# Redesigning a nanobody against an HTH deoR-type protein

The target is an HTH deoR-type domain-containing protein from Pseudomonadota.

Target sequence: MSKRTLTITLQPDWKAALRQAGRRASARSYQGEVLNFESPGVFFGRMTERRWALVRSLQGQGEISLRELARRVERDVKRVHEDVQELLELGLVERGEGGGVVCPFATVHIDMELRAAA

Starting nanobody, numbered sequentially along the chain: EVQLVESGGGLVEAGGSLRLSCVASGLISNIAVMAWFRQVPGQEREFVSHIEVSSGDTYYADSVKGRFTISRDNAKNAMYLQMNELKPDDTAVYYCAAVKLRRRGPGVLLQFFFWGQGTQVTVSS

Structure prediction before any mutation:
Amino acid sequence: MSKRTLTITLQPDWKAALRQAGRRASARSYQGEVLNFESPGVFFGRMTERRWALVRSLQGQGEISLRELARRVERDVKRVHEDVQELLELGLVERGEGGGVVCPFATVHIDMELRAAA
Amino acid sequence: EVQLVESGGGLVEAGGSLRLSCVASGLISNIAVMAWFRQVPGQEREFVSHIEVSSGDTYYADSVKGRFTISRDNAKNAMYLQMNELKPDDTAVYYCAAVKLRRRGPGVLLQFFFWGQGTQVTVSS
């Protein structure tokens, strides 16, 4: 698999997130994807522990059907389907050609700071 | 899917001027921001300036404010960086970047970065 990296940032101002993410680019023609959440509440509301577990189960595994994914994480298929739909919307996972699900990111880098109010 | 070609770099004496160009081609619809970054070997890329395509709004790093001016020609899909009062500290490879945006729900924004190959700027003392 090609090694893609998703960078997750937390910035109320998306242009500041852009400037932050661009500094991390490398000379190796980094073609980065950056997912910015405007607040901690938005981030933790969308990215739950169960959803992270799905991402972790998919990383490096190629395309997996929803039924197989549910079996691997020992969860109800309907609930896994709901979480996968959210992950698809966010862009953390993608549909494969066979109709299953794939996490295309070998690395998900989370670059966040919670600072005291200015 | 977006190709960026920088040009205009070179050798210039301190106090001189250079104008960099970046031409975008390919799937260039939905580019929201174009930007300049620069990099000295062994260091992270340093933000220089960006311009929003739709509004024309500009933003500059403190180190270049008042000396550099970013502009864009929508008809040519080109971005420019006018660099005046150049200093030896401005020596770097300058990279053009284009950024596409995609909303992923309320308060969630996905950014796709595309980079050029860079153009060398060398400022002699």

All structures and mutation effects here come from computational prediction, not measurement.

## 1. Y59L/G107F/F113W

The Y59L/G107F/F113W mutant is predicted to bind worse than the starting nanobody, our first reference. In CDR2, L59 loses tyrosine's contact with target R19. In CDR3, F107 trades a backbone hydrogen bond to target E38 for side-chain contacts, while W113 gives up target L18, V34 and a backbone bond to G32. Those lost anchors may outweigh the added bulk.

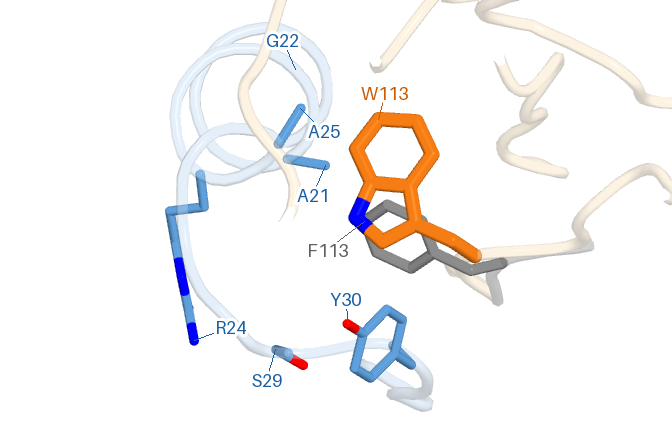
F113W near target A21 and G22, with the old binder overlaid on the new pose (old side chain gray, new orange, target residues blue). Here and below, any dashes link polar atoms that lie close in one sampled model; only those that persist from model to model count as bonds in the text.

## 2. Q111L

Given Q111L, the nanobody is predicted to bind better. This CDR3 residue loses its hydrogen bond to the backbone of target W14, but keeps its L18 contact and backbone pairing with V34. Such greasy neighbors probably suit leucine better than a polar amide. Q111L becomes the reference.

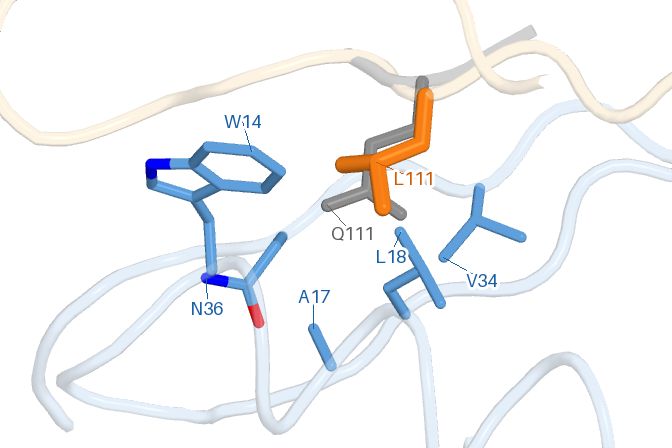
Q111L among target W14, A17, L18 and V34.

## 3. G107V/V108L/F114Y

I'd call G107V/V108L/F114Y a big predicted loser. V107 keeps the bond to target E38 and adds V42, L108 meets the same target residues as valine (L35, F37, L90), and Y114 leans further onto target Q31. Nanobody F37 does lose target L18, but the contacts hardly explain so large a drop.

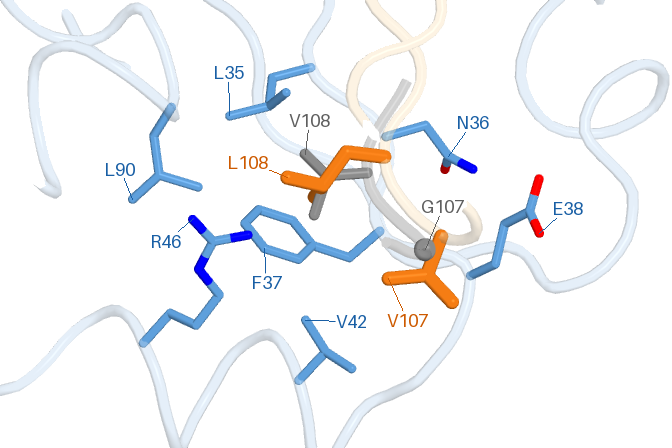
V108L and G107V near target L35, F37, E38 and V42.

## 4. Y59T/L111Y/F113R

According to the prediction, Y59T/L111Y/F113R makes the nanobody much worse at holding the target. T59 still reaches target R19, and Y111 still meets L18. R113 loses target G22 and V34 and brings a charge beside L18, which nanobody V33 and F37 both let go. Disturbing this hydrophobic patch is a plausible cost.

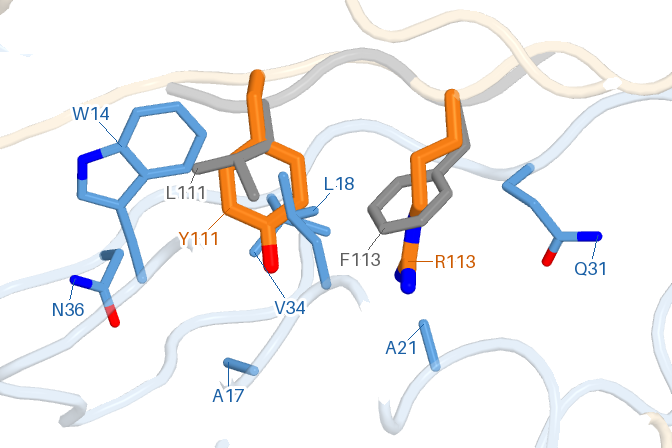
L111Y and F113R near target L18, A21 and V34.

## 5. E52D/L101F/L109V/F113W

With E52D/L101F/L109V/F113W, the nanobody is expected to rank below the reference. D52 in CDR2 keeps the salt bridge to target K15, but the shorter side chain no longer lies along it. F101 and V109 both retain target W14. W113 again misses target V34, although no single substitution can be blamed.

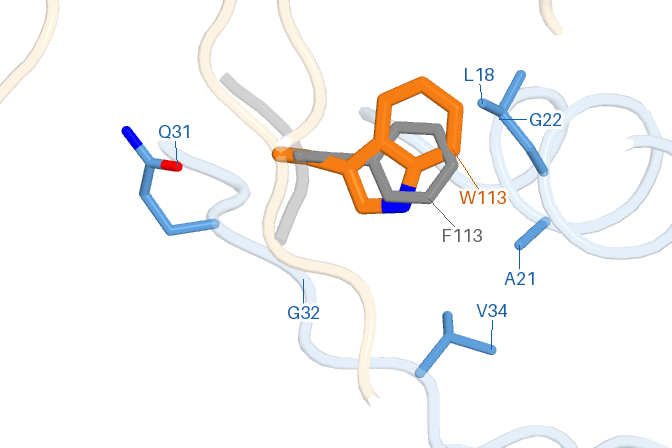
F113W near target L18, A21, G22 and V34.

## 6. L109V

For the L109V mutant, predicted binding is about the same. Valine preserves both the contact with target W14 and the backbone bond to N36, so leucine's extra carbon seems dispensable. The reference keeps leucine.

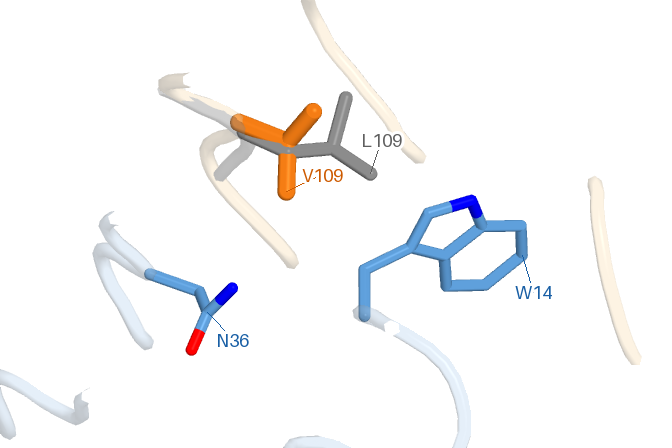
L109V beside target W14 and N36.

## 7. Y59E/R104L/G107N/L110K

If the nanobody gets Y59E/R104L/G107N/L110K, it is expected to bind much as before. E59 forms salt bridges with target K15 and R19, K110 forms one with target E33, and N107 keeps the E38 backbone bond. But L104 loses target L35, and nanobody H50 loses its hydrogen bond to target R19. Gains and losses may cancel, and the reference stands.

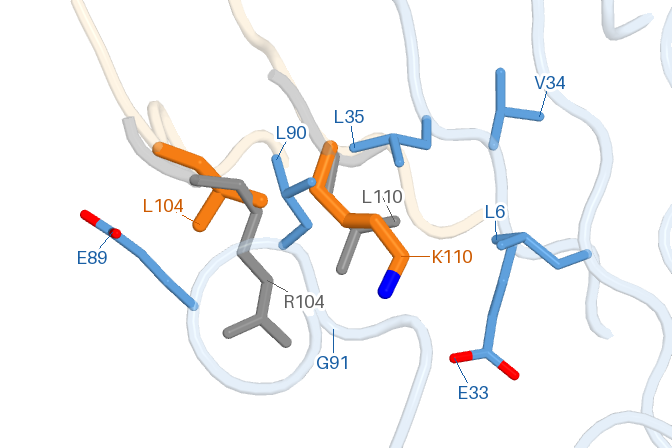
L110K and R104L near target E33, L35 and L90.

## 8. V99I/L109V/L110R/F113L

I'd call V99I/L109V/L110R/F113L a predicted winner, and it becomes the reference. I99 stays against target L18. R110 adds a salt bridge to target E33, a contact with L6 and a hydrogen bond to the G91 backbone, despite the like charge of nearby R4.

The smaller L113 leaves phenylalanine's contacts and bonds to the backbone of target G32, while nanobody L111 now touches target W14, A17, L18 and V34. L109V was neutral alone, so the gain probably involves the other three, in unknown shares.

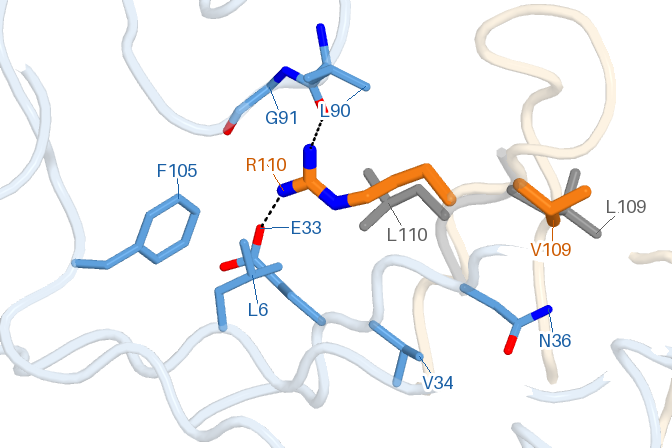
L110R and L109V near target L6, E33, N36 and G91.

## 9. V33P

The prediction has V33P holding the target far less well. Valine in CDR1 rests against target W14 and L18, whereas proline makes no lasting contact. Nanobody R45 also loses its backbone bond to target R23. Proline lacks a backbone NH and restricts the chain, so it may distort the site as well as remove a hydrophobic contact.

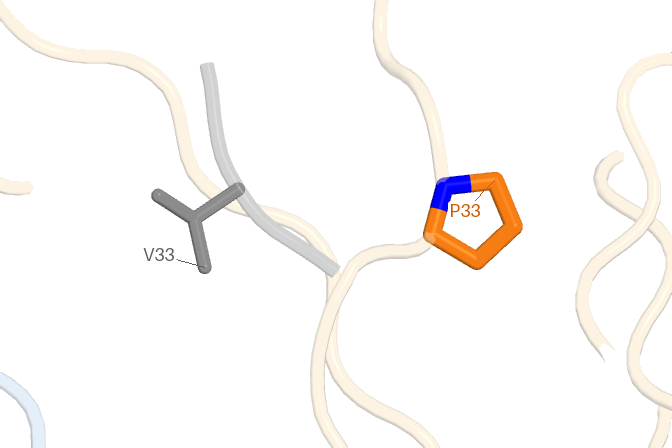
V33P, with the old binder overlaid on the new pose and no target residue close enough to draw.

## 10. Y59L/G105K/P106S

With Y59L/G105K/P106S, the nanobody is predicted to fall below the reference. L59 keeps target R19, and S106, like proline, only grazes the target. K105 gains salt bridges to target E86 and E89 but sits near positively charged R46, which loses its bond to the backbone of nanobody R104. Repulsion, or the loss of glycine's flexibility, could be responsible.

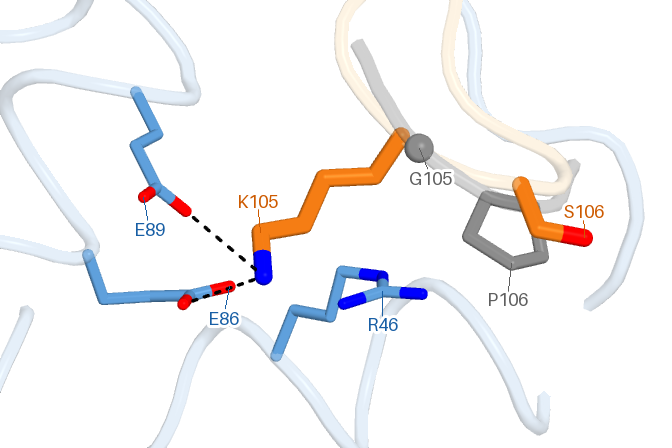
G105K and P106S near target R46, E86 and E89.

## 11. V108S/R110Y/L111T/L113E

For V108S/R110Y/L111T/L113E, the modelled interface is far weaker. S108 slips off target F37 and only brushes L35, and Y110 gives up the salt bridge to target E33. T111 and E113 lose their backbone bonds to target V34 and G32, and T111 leaves the W14/L18 patch. Swapping three hydrophobic side chains for polar ones probably helps peel CDR3 off the target strand.

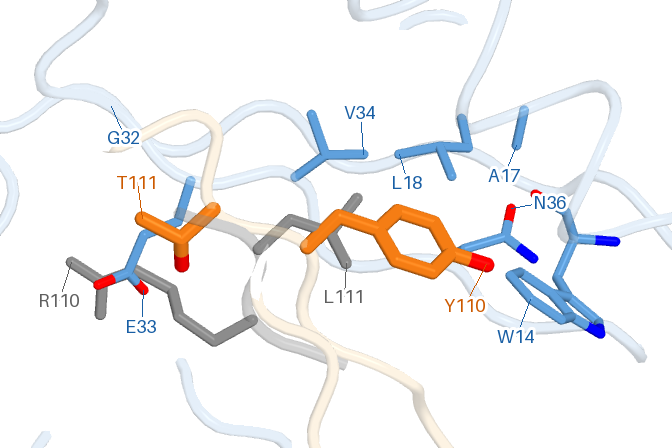
R110Y and L111T near target W14, L18, E33 and V34, with the old binder overlaid on the new pose.

## 12. E52D/R110L/L111Q/L113F

Give the nanobody E52D/R110L/L111Q/L113F and it is expected to bind far worse. D52 again keeps only the salt bridge to target K15. The other three restore starting residues: L110 loses target E33 and L6, Q111 loses A17, and F113 regains hydrophobic contacts but drops the G32 backbone bond. This fits the earlier gains, without separating them.

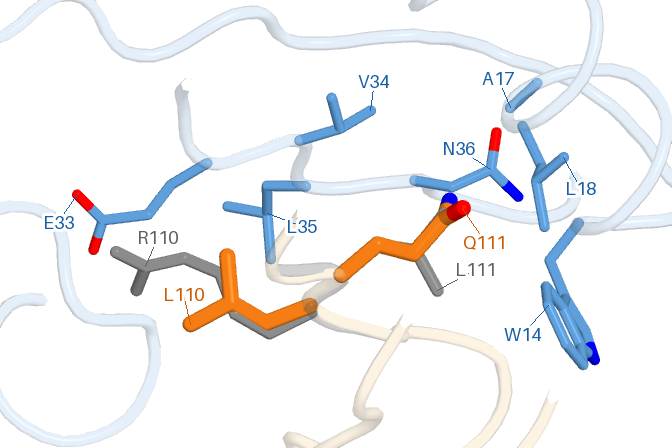
L111Q and R110L near target A17, L18, E33 and L35.

## 13. L111Y

I'd call L111Y a predicted loser. Tyrosine retains target W14, L18 and V34 and even adds a hydrogen bond to the L18 backbone. However, it loses target A17, and nanobody R45 loses its backbone bond to target R23. The ring may be too large to let the two proteins settle together.

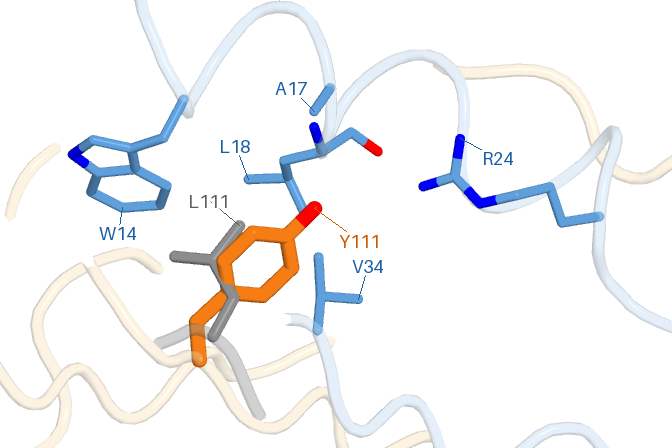
L111Y among target W14, A17, L18 and V34.

## 14. Y59L/V108T/F112N

According to the prediction, Y59L/V108T/F112N improves the nanobody's hold, making it the new reference. L59 keeps target R19, and N112 largely withdraws from target E33. Threonine is shaped like valine, so T108 retains target L35 and F37 while adding a hydrogen bond to R46. Nanobody Q39 also gains a bond to target S26. T108 is an appealing explanation, but is never tested alone.

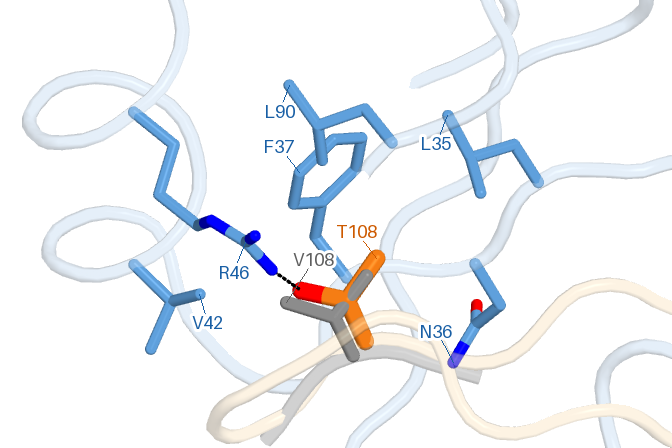
V108T near target L35, F37 and R46.

## 15. G107S/V109I/L111Q

With G107S/V109I/L111Q, the nanobody is expected to rank far below the reference. S107 keeps its bond to target E38, but I109 loses W14. Q111 bonds to the backbone of target W14 while abandoning A17 and L18. Since leucine beats glutamine here as a single substitution, that reversal probably contributes.

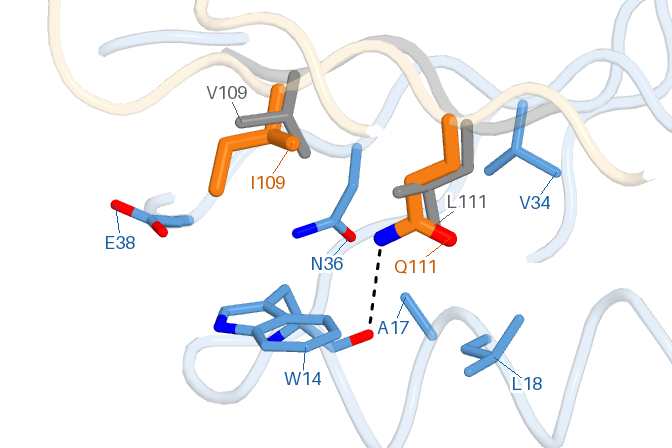
L111Q and V109I near target W14, A17, L18 and N36.

## 16. E52Y/R103L/P106V/L111F

The E52Y/R103L/P106V/L111F mutant is predicted to bind far worse. Y52 trades the salt bridge with target K15 for contact with W14, while positions 103 and 106 have little contact before or after. F111 shifts from target W14 toward A21, and the bond between nanobody R45 and target R23 disappears, as with tyrosine. Both the lost charge and the bulky ring are suspects.

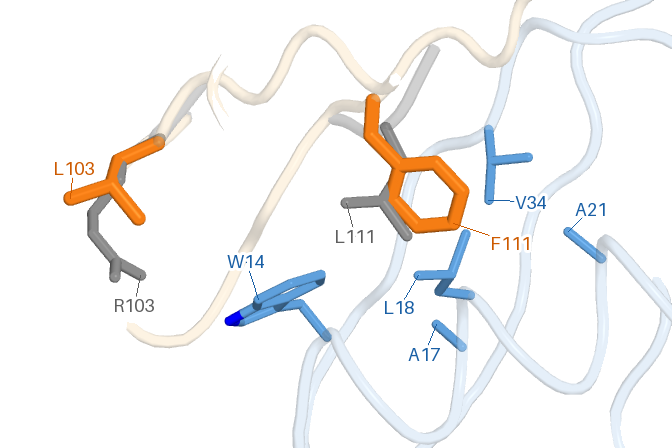
L111F and R103L, with target W14, A17, L18, A21 and V34.

## 17. V33T/I99R/N112S

Given V33T/I99R/N112S, the nanobody is expected to bind far more weakly. T33 loses target W14 and L18, and S112 drops an already faint contact. R99 reaches target Y30 but places a charge against L18. This hydrophobic patch appears to tolerate polar replacements poorly.

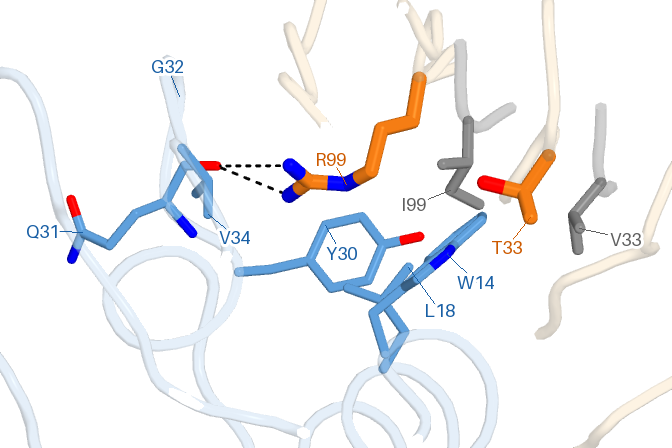
I99R and V33T, with target W14, L18 and Y30.

## 18. N112H

I'd call N112H neutral for predicted binding. Histidine restores contact with target E33, while nanobody H50 loses target R19 and V33 loses target L18. With no net benefit, the reference keeps asparagine.

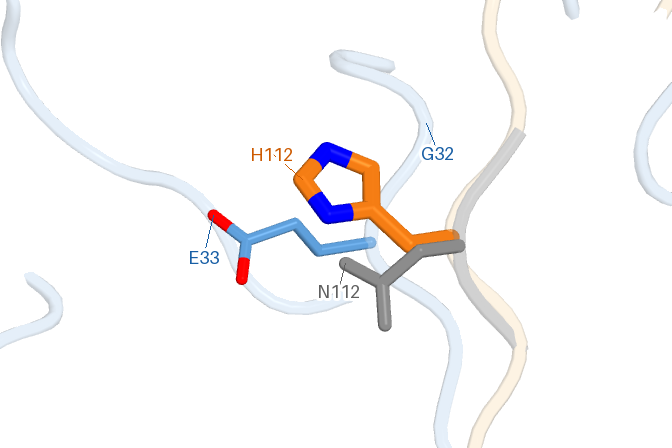
N112H beside target G32 and E33.

## What the target wants

The best design is mutant 14, predicted to bind far better than the start, with a confidently modelled interface. It carries Y59L/V99I/V108T/L109V/L110R/Q111L/F112N/F113L.

Final sequence: EVQLVESGGGLVEAGGSLRLSCVASGLISNIAVMAWFRQVPGQEREFVSHIEVSSGDTLYADSVKGRFTISRDNAKNAMYLQMNELKPDDTAVYYCAAIKLRRRGPGTVRLNLFWGQGTQVTVSS

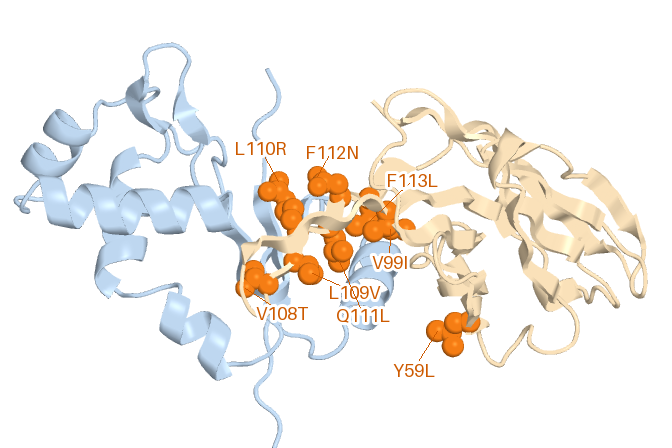
The final complex, with the target pale blue, the nanobody pale orange and side chains that differ from the start as orange spheres.

The predictions favor a CDR3 that runs along the target's strand, with nanobody positions 107, 109, 111 and 113 making backbone bonds to target E38, N36, V34 and G32. They also favor covering target W14 and L18 with medium-sized aliphatic side chains: V33, I99, L101, V109 and L111. The clearest evidence is for leucine at 111, over glutamine or tyrosine, and valine at 33, over proline.

Around that core, the favored design pairs nanobody E52 with target K15, R110 with E33, and T108 with R46, though none of these is tested alone. Nanobody H50 holds target R19, and framework residues F37, R45 and W115 cover the target's G22 to A25 stretch. Position 112 accepts either asparagine or histidine.

The predictions argue against proline at 33 and rings or polar residues at 111. On evidence from combined substitutions only, they also disfavor charge at 99 and tryptophan or charge at 113. Extra salt bridges do not guarantee a predicted gain, so the hydrophobic core and backbone pairing are the features to protect first.